Student: The target is a helix-turn-helix domain protein from Pseudonocardiaceae.

Target sequence: MPHSDPEIARAVEEFALSLRRARREAGEPSLRELAHRTRPRGSISTFQRAFAGSALPSWDTVDALLRAGLGQPAGQVDAVWRPRWIVVKDLLSPLGGSATSGRSAPVLSLAAATGRRWSA

Starting nanobody: DVQLVESGGGLVQPGGSLRLSCAASESLSNFFSMAWYRQGPGEQRELVAVIFSSGRTYYADSVKGRFTISRDNAKNMVYLLMSNLRPEDTAVYYCNRFVDGPWGQGTQVTVSS

Modelled complex:
């Protein structure tokens, strides 16, 4: 899926960079090892695309990678990673309109992402 | 690596206001998304607000209508204006790129009567 808006493309690449940093901090396990740890949720090709930053991975892919692949604590995944993912997803697929229409401060629904209640 | 230094925290009464500042070591035009996070006592760090290079902003529901994130690219600054502060806003506040970067020392905000 091509990203015609430069802001959206940058957000997807920034998210991928944060995944690459998390991988490095976990000892830079190989794609093969990550696929093994996350089976059947992840695969070599799925993680290769996630790290490359050309598209936003599904939350299921990101969750599997972070928890089972990289050993991230569930609390950190829910409080930091899921809200990051939701913000980028909302740029790609706005629930109430275009991602570029927000001159104001749009409310994000981050409920469940942090393990805390967030309302839209 | 960009260095980001947070400042402006302090002790404030409920209902009070503070403005946090984040000074960047290089031009913010090189960084299209910036964010404030916070970590309360015994809690996980959480996303508070995001600002993109376009000026588009996002806020956690707990701070919507009370906090305003802004950026001044000419001064390489990101700000968080906090109004109507509550005890639950007590936390160390961190500035960072939205989805990347090492954490700084942060700035402590304490809201107490």

Tutor: Every structure and every verdict on binding here comes from prediction, not measurement.

Student: Numbering sequentially along each chain, what does F98L do? The binder's Phe98, in CDR3, rests against the target's Arg84, Val87 and Val88.

Tutor: The variant ranks about level with the parent sequence, which stays. The binder shifts, and Leu98 touches Arg84 and Val87, hydrogen bonding to Arg84 through the backbone. Binder residues Arg56 and Tyr58 leave the target's Leu91. An aromatic ring seems dispensable at 98.

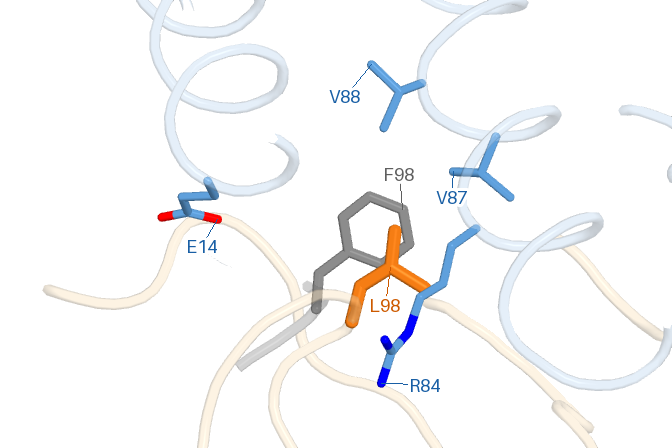
F98L beside target residues Glu14, Arg84, Val87 and Val88, with the old side chain gray, the new one orange and the target blue. Dashes in these pictures mark polar contacts in a single prediction; some don't hold up in repeat predictions, and the text doesn't count them.

Student: What about T57I with V99D? The binder's Thr57, in CDR2, only grazes the target's Pro106, while Val99, in CDR3, lies against Glu14, Phe15 and Arg84.

Tutor: That is a large predicted loss, and the pair is dropped. No reliable binding arrangement emerges. A carboxylate beside the target's Glu14 and Phe15 could be both repelled and deprived of water, but neither mutation is tested alone.

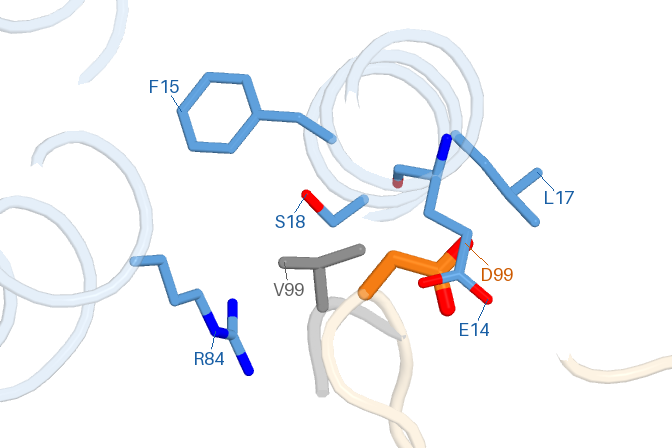
V99D laid onto the earlier design's pose, near target residues Glu14, Phe15, Leu17, Ser18 and Arg84.

Student: And F98E, putting an acid where the ring meets the target's Arg84, Val87 and Val88?

Tutor: The calculation has no real preference, so Phe98 stays. The binder repositions, and Glu98 reaches the target's Leu17 and forms a salt bridge with Arg21. The binder's Ser33 gains a hydrogen bond to Arg84, while its Phe52, Tyr58 and Val99 lose contacts. The gains and losses may cancel.

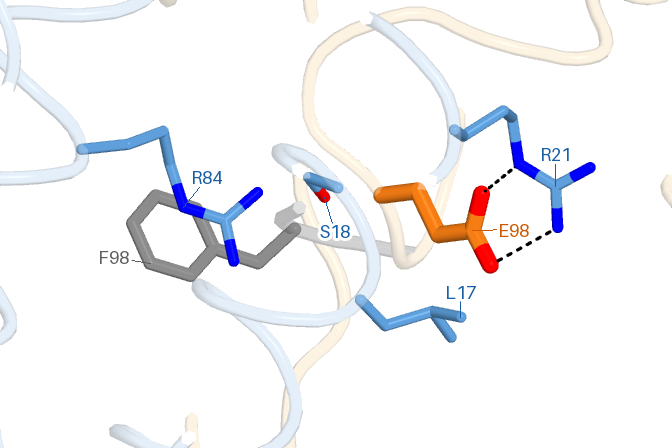
F98E with the old binder laid onto the new pose, near target residues Leu17, Ser18, Arg21 and Arg84.

Student: The binder's Asp100, in CDR3, touches the target's Leu17 and forms a salt bridge with Arg21. How does D100E fare?

Tutor: The modelled interaction is essentially unchanged, and Asp100 remains. Glu100 keeps both the Leu17 contact and the salt bridge, so the extra reach apparently adds little.

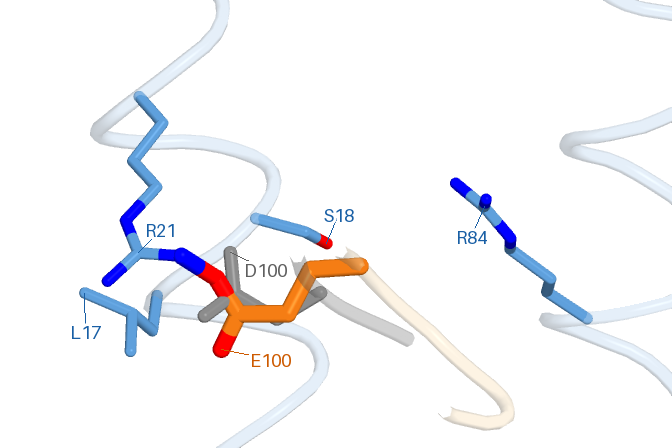
D100E with target residues Leu17, Ser18, Arg21 and Arg84.

Student: What about Y59R in CDR2, where the binder's Tyr59 just brushes the target's Leu108?

Tutor: It ranks much the same and is not kept. Arg59 is equally peripheral, which probably explains the indifference, although the neighboring Tyr58 gains a hydrogen bond to the target's Asp90.

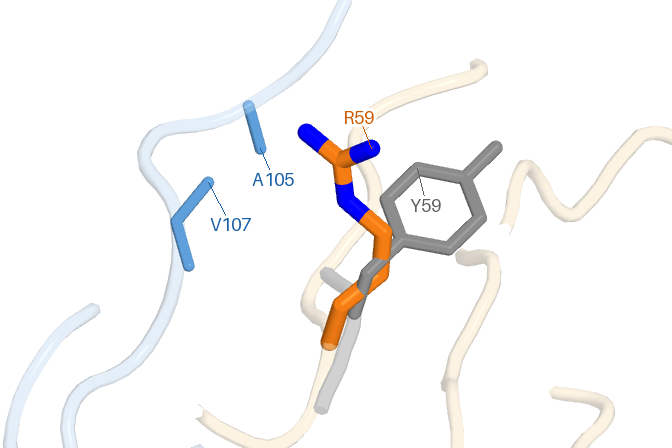
Y59R with target residues Ala105 and Val107.

Student: The binder's Ser54, also in CDR2, hydrogen bonds to the target's Glu7. What happens with S54D?

Tutor: It is predicted to destabilize the complex, so serine stays. Asp54 still touches Glu7, but a hydrogen bond gives way to neighboring negative charges, which likely repel. The binder's Tyr58 also loses the target's Leu91, and Val99 loses Arg84.

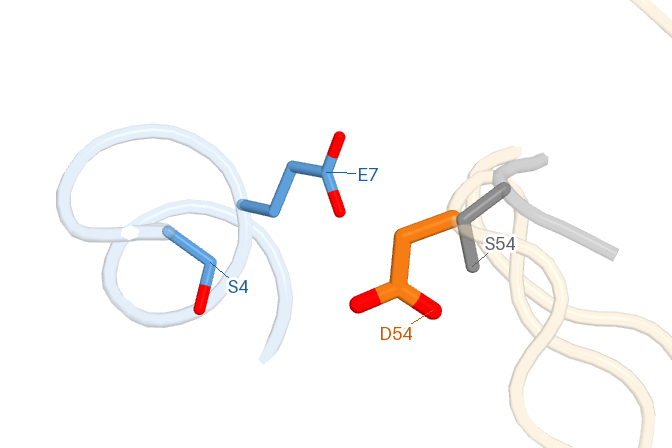
S54D with target residues Ser4 and Glu7.

Student: Y58F removes a hydroxyl from the CDR2 ring that sits against the target's Val87, Leu91 and Leu108. What follows?

Tutor: The modelled interaction gets stronger, and this variant becomes the parent sequence. The binder adjusts its position, with Phe58 keeping Val87 and Leu91 and meeting Asp90 in place of Leu108. A wholly nonpolar ring may settle more easily on this largely hydrophobic patch.

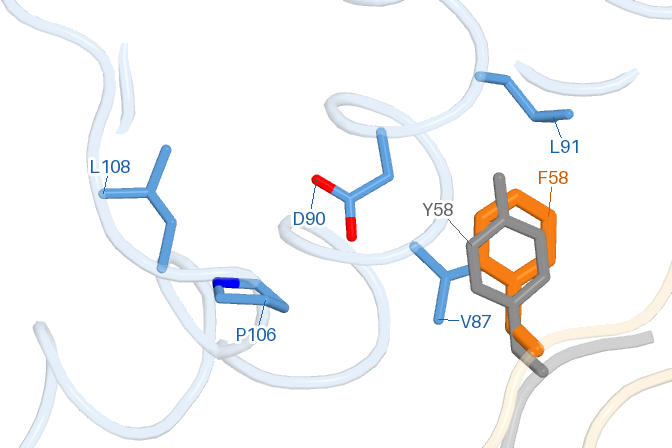
Y58F with target residues Val87, Asp90, Leu91, Pro106 and Leu108.

Student: The binder's Ser53, in CDR2, has no consistent partner on the target. What does S53R do?

Tutor: There is no clear predicted gain or loss, so Ser53 stays. The binder moves, and Arg53 ends up near the target's Arg10. It finds a like charge and no salt bridge, though the flexible side chain may limit the cost.

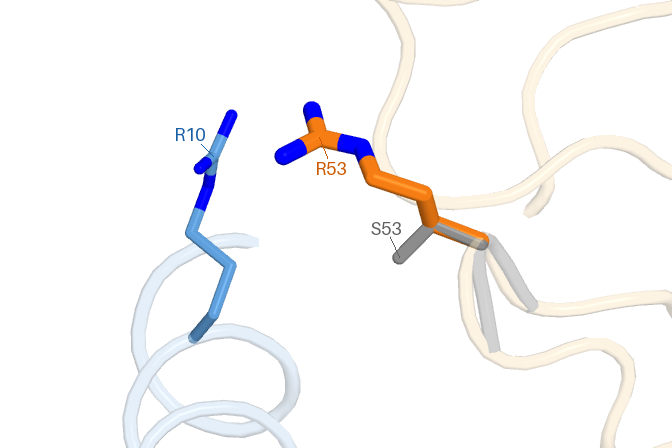
S53R with the old binder laid onto the new pose, near the target's Arg10.

Student: And V99L? In the present parent sequence, Val99 touches the target's Glu14 and Arg84, with a backbone hydrogen bond to Arg84.

Tutor: The two rank about equally, and valine is retained. In a shifted arrangement, Leu99 adds the target's Phe15 but lacks that hydrogen bond. The binder's Ser54 gains a backbone bond to Glu7, while Ser33 loses its bond to Glu14 and Phe98 leaves Val88. It looks like an even trade.

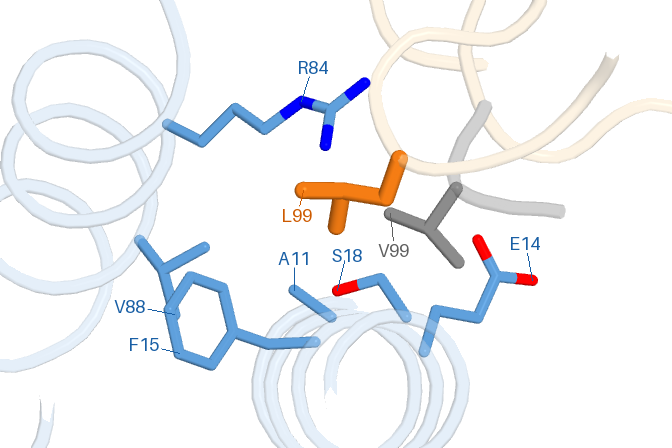
V99L with target residues Ala11, Glu14, Phe15, Ser18, Arg84 and Val88.

Student: In CDR1, the binder's Phe32 lies across the target's Glu7, Arg10, Ala11 and Glu14. How does F32N compare?

Tutor: It brings a large predicted gain and becomes the parent sequence. Asn32 touches Glu7 and Arg10 and hydrogen bonds to the backbone of Glu7. The binder's Ser53 now bonds to Glu7 through side chain and backbone, and Ser54 adds a backbone bond, though Ser33 lets go of Glu14. A small amide probably suits this charged helix face better than a bulky ring, and may let CDR2 close around Glu7.

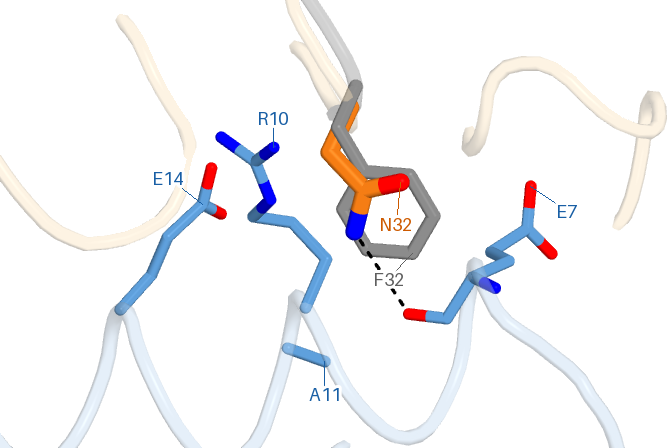
F32N with the old binder laid onto the new pose, near target residues Glu7, Arg10, Ala11 and Glu14.

Student: The binder's Phe52, in CDR2, spans the target's Glu7, Val87 and Leu91. What about F52M?

Tutor: The ranking hardly moves, and Phe52 stays. Met52 keeps Glu7 and Leu91 but not Val87, while the binder's framework Leu47 gains a backbone hydrogen bond with the target's Ala79. A long, flexible hydrophobic chain seems an adequate substitute.

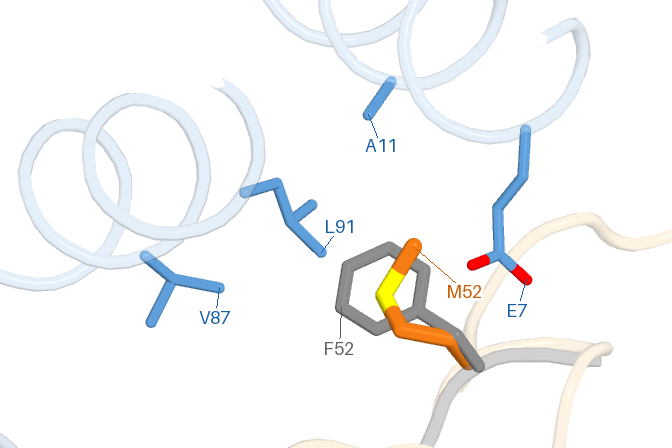
F52M with target residues Glu7, Ala11, Val87 and Leu91.

Student: Suppose F98L is combined with D100P. The binder's Phe98 touches the target's Arg84, Val87 and Val88 and has a backbone bond to Arg84, while Asp100 pairs with Arg21.

Tutor: The pair is favored by the calculation, and both mutations enter the parent sequence. Leu98 keeps Arg84 and Val87, but Pro100 only skims Arg21 and Arg84. The binder's Val50 gains Val87, while Tyr37 loses its bond to Arg84 and Gln44 leaves Gly75. These contacts don't readily explain the gain. Proline might stiffen CDR3, but F98L was neutral in a different background and D100P is never tested alone, so neither gets the credit.

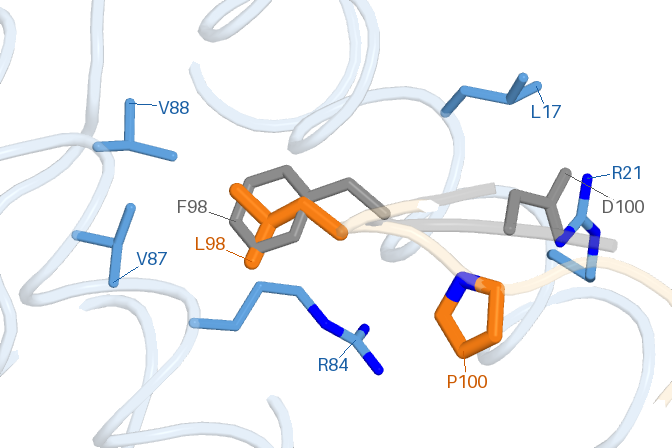
F98L and D100P with target residues Leu17, Arg21, Arg84, Val87 and Val88.

Student: What does F58P do, given that the binder's Phe58 covers the target's Val87, Asp90 and Leu91?

Tutor: The modelled interaction gets much weaker, so Phe58 stays. The binder shifts, and Pro58 reaches only Val87. Proline is probably too short to cover the patch, and its constrained backbone may distort the strand.

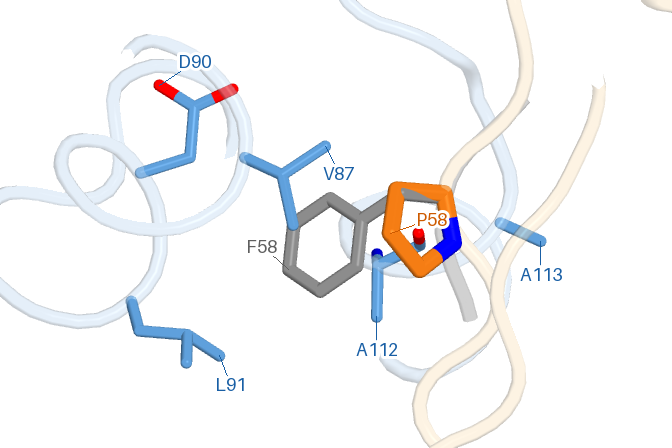
F58P with target residues Val87, Asp90, Leu91, Ala112 and Ala113.

Student: And S54N? The binder's Ser54 now holds the target's Glu7 through both its hydroxyl and its backbone.

Tutor: That variant ranks far lower and is set aside. Asn54 touches Glu7 without those hydrogen bonds. Since uncharged asparagine is disfavored as well as aspartate, repulsion cannot be the whole story. Serine's small size and hydroxyl placement likely matter.

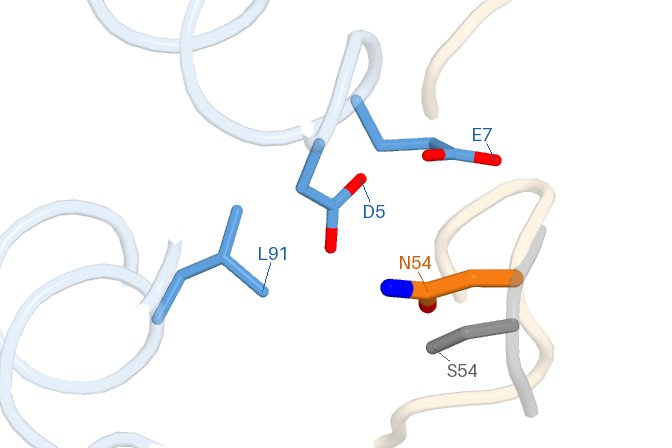
S54N with target residues Asp5, Glu7 and Leu91.

Student: What about F52I with F58W? Both binder rings touch the target's Val87 and Leu91, with Phe52 also on Glu7 and Phe58 on Asp90.

Tutor: The calculation strongly disfavors the pair, and both phenylalanines remain. The binder is displaced, with Ile52 losing Val87 and Trp58 keeping only Val87. Its Ser53 loses the bonds to Glu7 and Leu47 leaves Trp118, although Ser33 regains Glu14. Branching at 52 or bulk at 58 could spoil the fit, but their effects can't be separated.

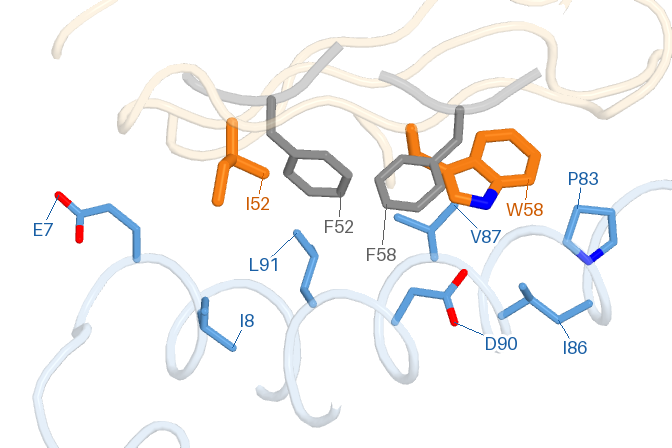
F58W and F52I with target residues Glu7, Ile8, Pro83, Ile86, Val87, Asp90 and Leu91.

Student: And S54N together with R56F? The binder's Ser54 bonds to the target's Glu7, and Arg56, in CDR2, lies along Leu91 and Thr100.

Tutor: This is predicted to destabilize the complex greatly, and the parent sequence stands. The variant cannot be placed on the target with confidence. S54N alone already causes a large predicted loss, so we learn little about Phe56 beyond its failure to compensate.

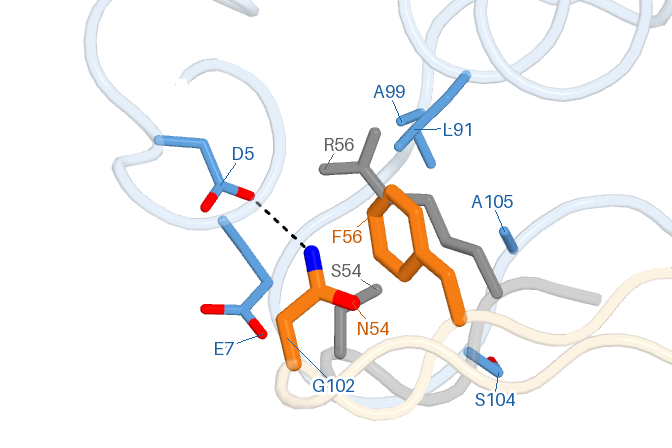
R56F and S54N with target residues Asp5, Glu7, Leu91, Ala99, Gly102, Ser104 and Ala105.

Student: Which design comes out best overall?

Tutor: The one carrying F32N, Y58F, F98L and D100P. It ranks far above the start, and its interface is predicted with confidence.

Final sequence: DVQLVESGGGLVQPGGSLRLSCAASESLSNFNSMAWYRQGPGEQRELVAVIFSSGRTFYADSVKGRFTISRDNAKNMVYLLMSNLRPEDTAVYYCNRLVPGPWGQGTQVTVSS

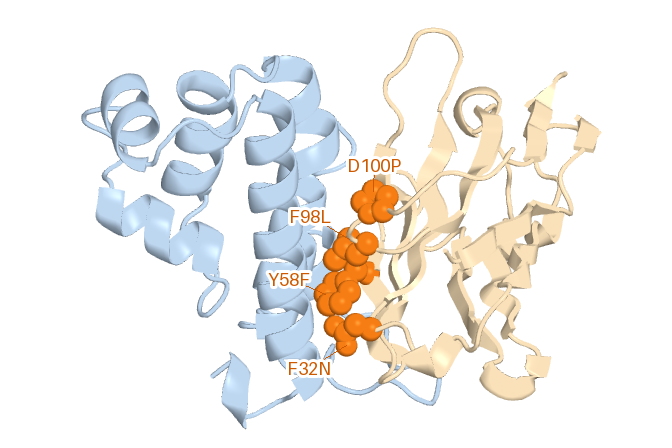
The whole final complex, with the target pale blue, the binder pale orange and the side chains that differ from the start as orange spheres.

Student: So what does this target want from a binder?

Tutor: The predictions favor small polar side chains around the target's Glu7, namely Asn32, Ser53 and Ser54 on the binder. They also favor hydrophobic cover for the target's Val87 and Leu91, from Phe52 and Phe58, with Val50 and Leu98 joining at Val87. Methionine is tolerated at 52, and valine or leucine serves at 99, beside the target's Glu14. The framework adds contacts, with Leu47 and Ala60 on the target's Trp118. The salt bridge to the target's Arg21 appears dispensable, at least with Leu98 and Pro100 together.

The calculation argues against a bulky ring at binder position 32, aspartate or asparagine at 54, and proline at 58. It also disfavors Ile57 with Asp99, and Ile52 with Trp58, though only as pairs.